# Mutating a helical minibinder against the N-acyltransferase YncA

The starting design is an 83-residue minibinder that lays its second helix across the strands and adjoining loops of YncA, an N-acyltransferase from Bacillaceae.

Target sequence: MLNVRIANPKDAEKIVAIKKDIVMTNDVLLRLPEDKQETADEYQQKMQKKQDNGGLTLIVERTDEVIGFLSFSRPSYKRLYHTGSFGISVKPEHSNLGAGTKLLSYLIRWAKEQGELEKINLDVFSNNKPAIHLYQKLGFKEEGKQVNQIKLKDGSYADIIFMSLSL

Starting design: SEDEEEVEELLESLDRFAELASDNPGAREPYRAYRHLVARFAEAIENGGSDFFDDDDFDDLEALRERVAEAAEEILEAVRERR

Here is the predicted structure of the unmutated complex.
Amino acid sequence: MLNVRIANPKDAEKIVAIKKDIVMTNDVLLRLPEDKQETADEYQQKMQKKQDNGGLTLIVERTDEVIGFLSFSRPSYKRLYHTGSFGISVKPEHSNLGAGTKLLSYLIRWAKEQGELEKINLDVFSNNKPAIHLYQKLGFKEEGKQVNQIKLKDGSYADIIFMSLSL
Amino acid sequence: SEDEEEVEELLESLDRFAELASDNPGAREPYRAYRHLVARFAEAIENGGSDFFDDDDFDDLEALRERVAEAAEEILEAVRERR
């Protein structure tokens, strides 16, 4: 059974471990395995800063194992304060369990309860069809893109697609 | 700060570019990208600048700034070509 909850400071170590696995296996990230590795303490401070600015960090657990997380952040500028954006990651070996859906459903419900939030934004690579499908099912719509922004390992290109959900 | 002033200038530019996109259909998609990227840039500056980005992000602050500039240029190019 999957459980979604708000992250606490001790979850930072588990989140950083998931991030390391993603960096080691993803060919399109700007950061390389040899670059400075983010520590749990550094990530914990980032979580706190996002929370102080009206953000949210969620984790999803299977039994007692953290298998994914979602990080939501907001700008405080008046013209933008009705919006926020998120990043989401689920361990690949657990990707078919609906963890991403549960994380996003929690965020959407939470965001509606804030009263001020009107729009949730995300960026996704055009070749990430499973993620795009998930976002479309939850009501996200494409708003725009930057074409051929990412060169893939095989020499082909992907777009960065911008999607949003109106609350 | 200089970064906060940059955000304010970008936010002010949204109105000008929205007008251009309104008059030039070929500029509408680049404008939507620009609007999105300006929001992401503002968010990054508010939440720590370069420290906002995690190890698993495909952007850093400078890359995001470059994407903002690219989207603005695409708007202007579309206007020049009258699409």

Along helix 2, binder Ala33, His36 and Leu37 gather around target Phe162, while binder Glu43 and Glu46 hydrogen-bond to target serines. Helix 1 leans on the target loop carrying Tyr77, Arg79 and Leu80. An acidic binder loop faces several target lysines, and helix 3 reaches target Gln146.

All structures here are computed, and every effect comes from comparing predicted interfaces, with nothing measured. Each design is made from the best one so far, called the reference, and judged against it.

## A33V

Binder Ala33, in helix 2, rests against target Phe162. With valine there, the design scores above the start and becomes the reference.

Val33 keeps that contact and also reaches target Gly144, Lys145 and Gln146. Its two extra methyl groups probably fill space against this strand, although binder His36 and Arg40 lose their polar bonds to target Asp123.

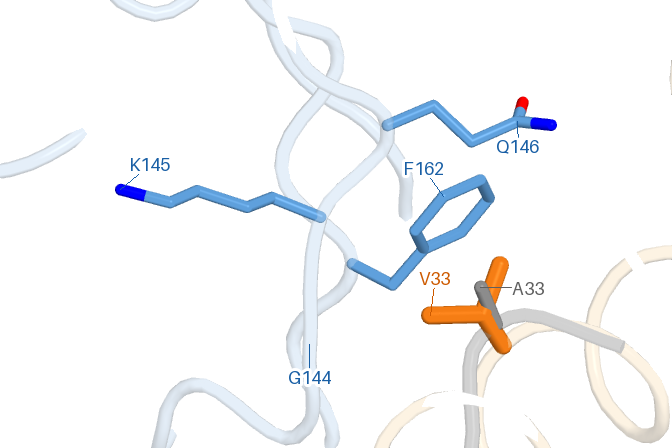
A33V, with the old side chain in gray, the new one in orange, and target Gly144, Lys145, Gln146 and Phe162 in blue. Each close-up shows one of several predicted models, with close polar atoms joined by dashes; the text follows the consensus of the predictions, so the two can differ.

## L11Y

In helix 1, binder Leu11 lies against target Tyr77 and Leu80 and makes a backbone hydrogen bond to target Arg79. The tyrosine variant is a poorer predicted binder and is set aside.

Tyr11 retains those partners and adds hydrogen bonds to Arg79, so the contacts do not explain the loss.

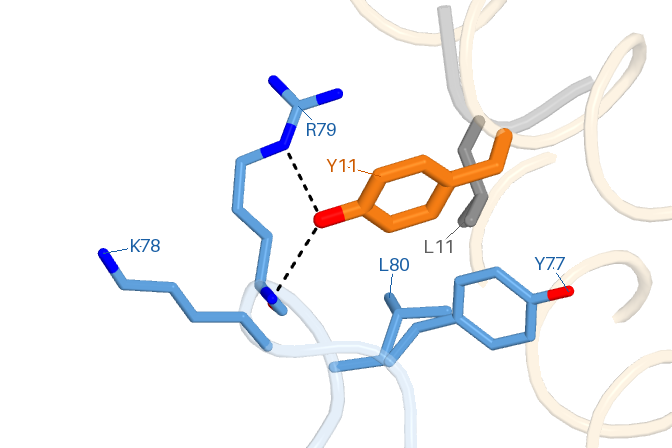
L11Y beside target Tyr77, Lys78, Arg79 and Leu80.

## R35F/F53D

Binder Arg35, in helix 2, forms a salt bridge with target Glu143 but sits near the like charge of target Lys119. Phe53, in the binder loop, makes a backbone hydrogen bond to target Lys46. Together the mutations are predicted to be beneficial, and both are carried forward.

Phe35 settles against target Leu80, Asp53 only grazes target Lys19 and Arg31, and binder Arg40 recovers its salt bridge to target Asp123. Trading charge repulsion for hydrophobic packing is a plausible reason, but neither mutation is tested alone.

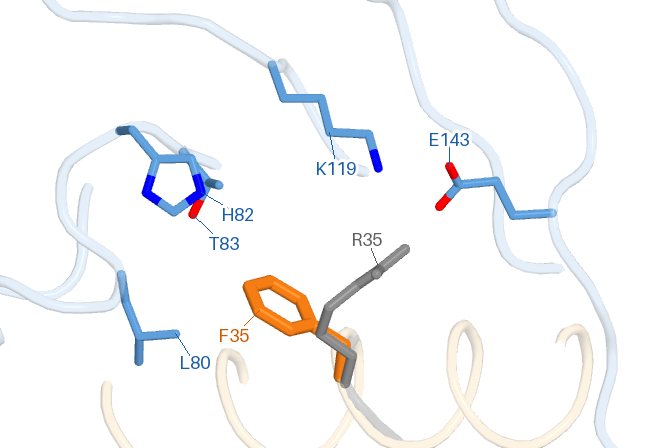
R35F with target Leu80, His82, Thr83, Lys119 and Glu143.

## E29D/E46N

These positions lie at opposite ends of binder helix 2. Glu29 touches target Gly144, while Glu46 lies along target Pro75, Ser76 and Tyr77, hydrogen-bonding to the serine and, through backbone, to target Lys49. The design scores far below the reference.

Asp29 hardly reaches the target, and binder Arg32 loses its hydrogen bond to the backbone of target Glu143. Asn46 keeps most of the old contacts but gives up the charge and the Lys49 bond. Either end could be responsible.

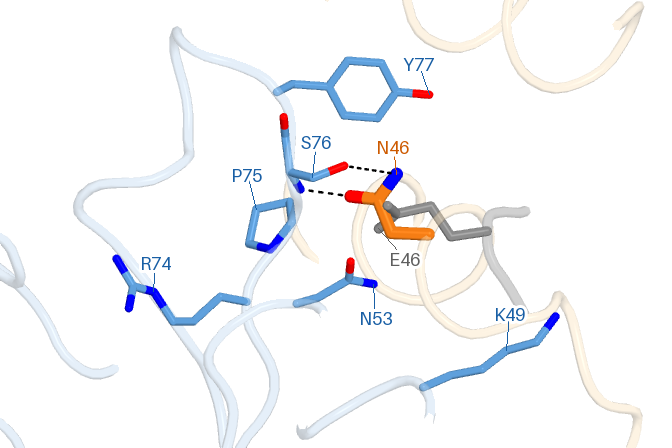
E46N with target Lys49, Pro75, Ser76 and Tyr77.

## D53A/R67E

Binder Asp53 makes only glancing contacts, whereas Arg67, in binder helix 3, hydrogen-bonds to target Gln146 and lies against target Ile160. The pair brings a large predicted loss.

The binder shifts, with Ala53 meeting target Leu30 and Asp123. Glu67 bonds to target Gln146 and Gln149 but leaves Ile160, and helix 2 loses some packing. The long, positive arginine may help hold the pose, though the loop mutation could matter as much.

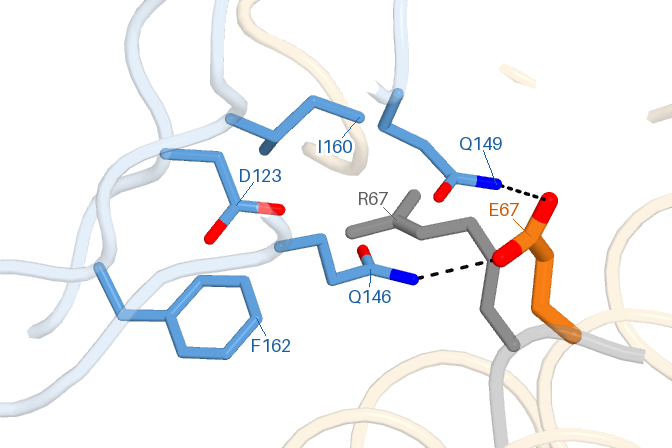
R67E with target Asp123, Gln146, Gln149, Ile160 and Phe162.

## L37Y

Binder Leu37, midway along helix 2, contacts target Phe162. The tyrosine design is expected to be a much weaker binder.

Tyr37 keeps Phe162 and hydrogen-bonds to target Gln146, but the pose moves and helix 1 loses contacts with target Tyr77, Arg79 and Leu80. The ring may be too bulky to fit without displacing the binder.

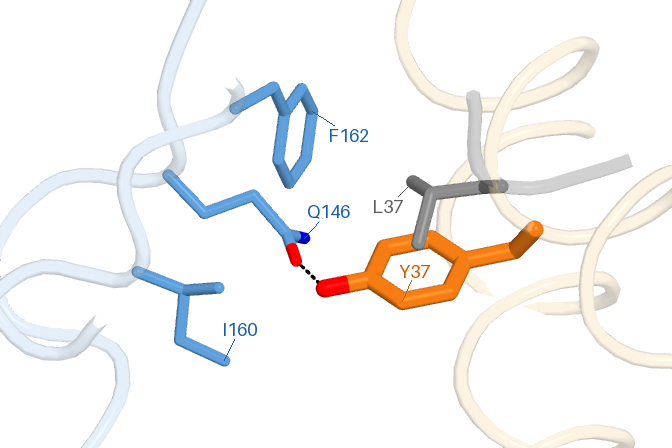
L37Y next to target Gln146, Ile160 and Phe162.

## L11M/L37M

Both binder leucines, Leu11 on the target's Tyr77 loop and Leu37 on target Phe162, become methionine. This is predicted to be deleterious, so the leucines stay.

Met11 still lies on the loop but lacks the backbone hydrogen bond to target Arg79, and Met37 adds contact with target Gln146. Flexible methionines may cost more to hold in place, though the two effects cannot be separated.

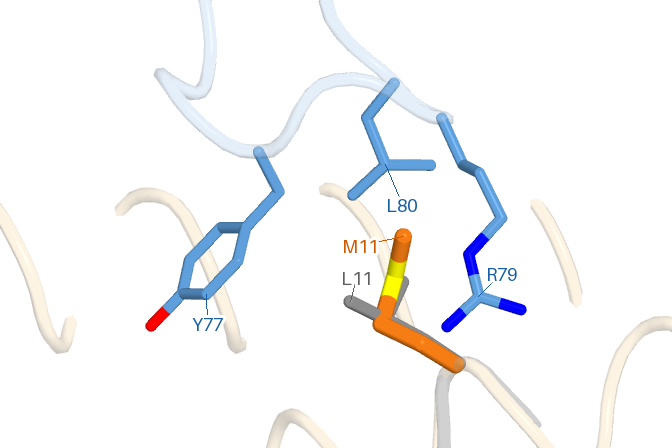
L11M against target Tyr77, Arg79 and Leu80.

## E46D

Binder Glu46, which spans target Pro75 to Tyr77 and bonds to target Ser76, is shortened by one carbon. The change is predicted to be neutral, and the reference stands.

Asp46 touches fewer residues but preserves the hydrogen bonds to the side chain and backbone of Ser76. The extra reach of glutamate seems dispensable.

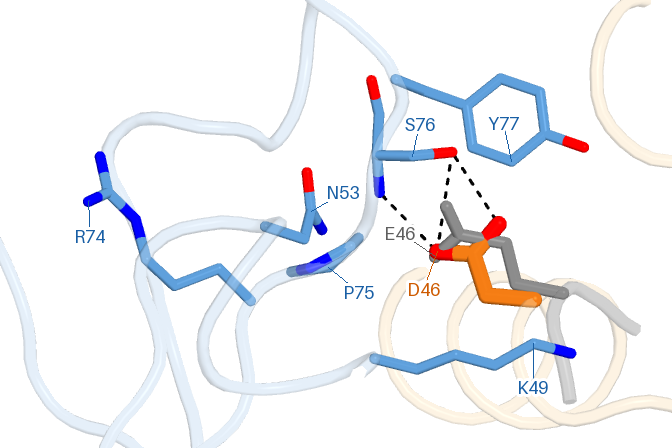
E46D with target Lys49, Pro75, Ser76 and Tyr77.

## E12W

Binder Glu12, in helix 1, just brushes target Arg79. Tryptophan scores about level with the reference and is not kept.

Trp12 makes the same marginal contact, suggesting that this position offers a large ring little to bury against.

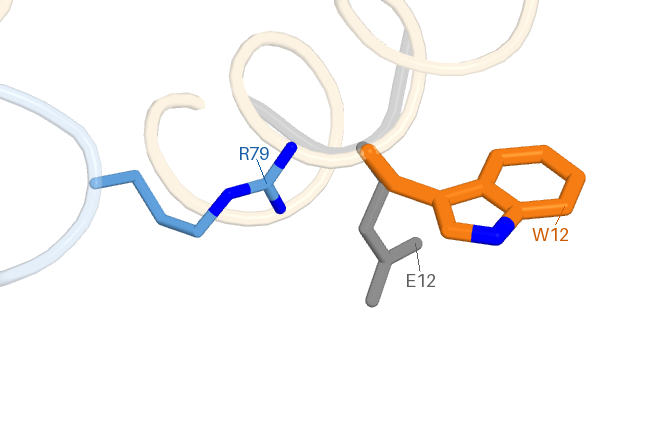
E12W near target Arg79.

## E29D/A42N

In binder helix 2, Glu29 meets target Gly144 and Ala42 sits against target Tyr77. The double mutant is a far poorer predicted binder.

It cannot be placed reliably on the target, so there are no new contacts to interpret. Asparagine may crowd Tyr77, but E29D has now appeared in two large predicted losses and is also suspect.

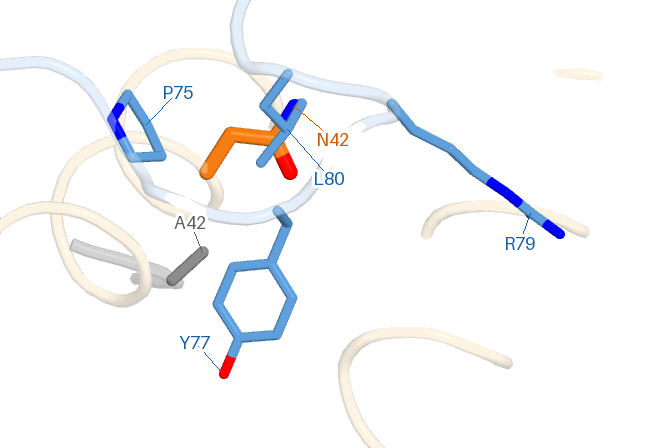
A42N, laid onto the earlier design's pose, with target Pro75, Tyr77, Arg79 and Leu80.

## N47Y

In the reference, binder Asn47, at the end of helix 2, only skims target Lys49. Tyrosine gives a predicted gain, and this design becomes the reference.

The pose adjusts as Tyr47 lies against target Lys49, Lys50 and Ser73 and hydrogen-bonds to target Asn53 and the backbone of target Arg74. Binder Phe35 also gains target Thr83. Tyrosine probably suits the site because its ring can rest on the lysines' hydrocarbon stems while its hydroxyl finds polar partners.

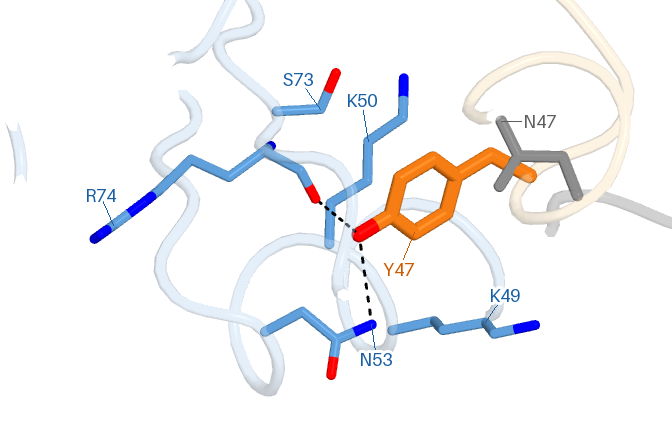
N47Y among target Lys49, Lys50, Asn53, Ser73 and Arg74.

## L11P/D51E

Binder Leu11 now contacts target Tyr77, Arg79 and Leu80. In the binder loop, Asp51 forms salt bridges with target Lys19, Lys46 and Lys50 and a hydrogen bond with target Ser71. The design scores below the reference.

Pro11 retains only Arg79, and Glu51 only Lys50. Proline may also distort helix 1, and glutamate may be too long for the lysine cluster; either could account for the drop.

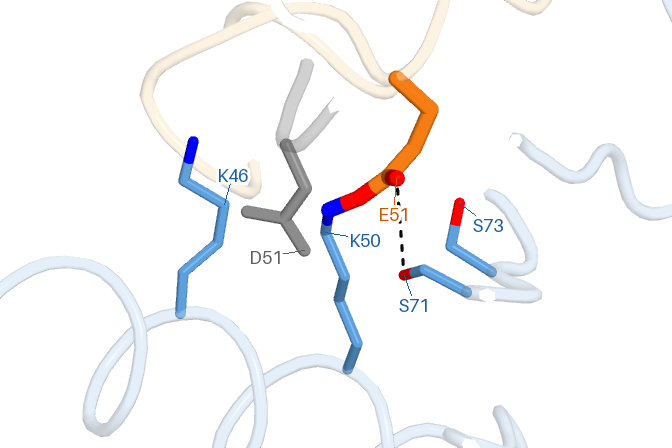
D51E, with the old binder laid onto the new pose, near target Lys46, Lys50, Ser71 and Ser73.

## E43L/E46D

Binder Glu43 hydrogen-bonds to target Ser73 and Ser85, and binder Glu46 to target Asn53 and Ser76. Predicted binding is essentially unchanged, and neither mutation is adopted.

Leu43 rests against target Ser73, Arg74 and Pro75, perhaps replacing the lost hydrogen bonds with packing. Asp46 lets go of Asn53 but again holds Ser76.

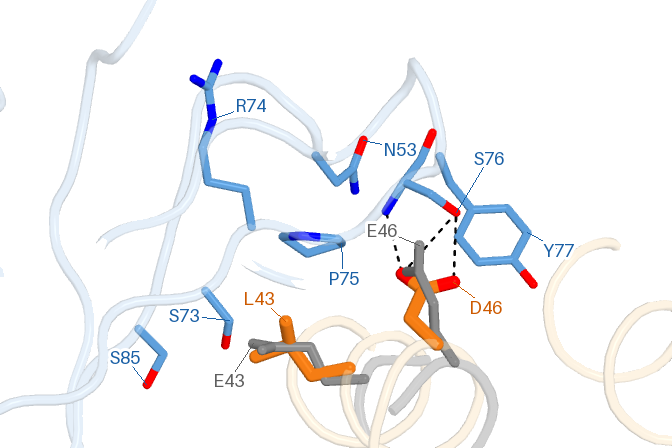
E43L/E46D with target Asn53, Ser73, Pro75, Ser76 and Ser85.

## G26A

Binder Gly26, early in helix 2, has no consistent contact with the target. Alanine scores much like the reference, which keeps its glycine.

Ala26 finds no steady partner either, which probably explains the indifference.

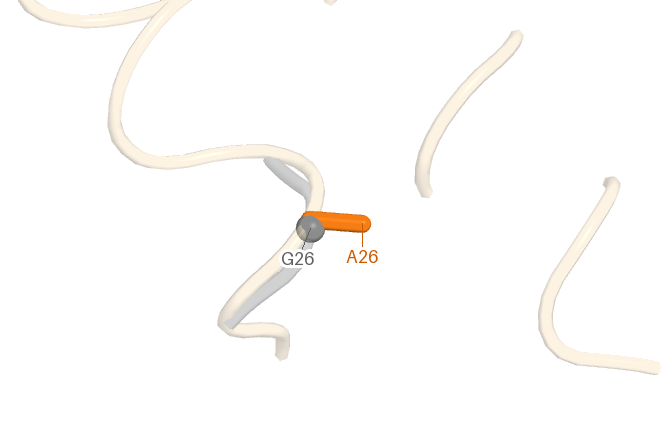
G26A, with no target residue close enough to be drawn.

## F52V

Phe52, in the binder loop, lightly touches target Phe86 and Gly87. Valine brings neither a clear predicted gain nor a loss and is not carried forward.

The pose shifts, Val52 meets target Lys36 and Gln37, and binder Asp51 loses its salt bridge to target Lys50. The loop may have several comparable arrangements.

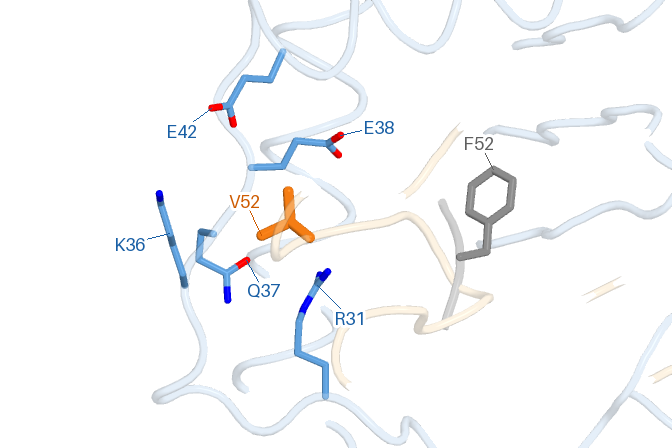
F52V, with the old binder laid onto the new pose, near target Arg31, Lys36, Gln37 and Glu38.

## A33V/R35F/F53D/N47Y

The best design combines these four mutations. It is expected to be a much stronger binder than the start, and its interface is predicted with confidence.

Final design: SEDEEEVEELLESLDRFAELASDNPGAREPYRVYFHLVARFAEAIEYGGSDFDDDDDFDDLEALRERVAEAAEEILEAVRERR

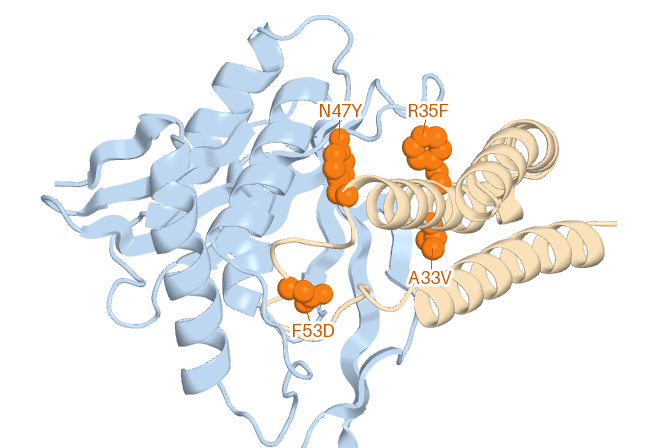
The final complex, with the target in pale blue, the binder in pale orange and the mutated side chains as orange spheres.

## What YncA wants from a binder

The predictions favor an interface carried by binder helix 2, with a compact hydrophobic valine at 33 and leucine at 37 against target Phe162, and tyrosine at 47 combining packing with hydrogen bonds. Phenylalanine at binder position 35, on target Leu80, is favored together with aspartate at 53. Position 46 accepts either acid, each bonding to target Ser76, and 43 tolerates leucine, at least alongside Asp46.

Around that helix, the favored design keeps binder Leu11 on the target's Tyr77 loop, binder Asp51 among the target lysines and binder Arg67 on target Gln146, although the last two were changed only in pairs.

The predictions disfavor tyrosine at binder position 11 or 37, despite its added hydrogen bonds, as well as the pairs L11M/L37M, L11P/D51E and D53A/R67E and both pairs containing E29D. The mutations tried at binder positions 12, 26 and 52, where the reference makes little or no contact, offer no predicted benefit.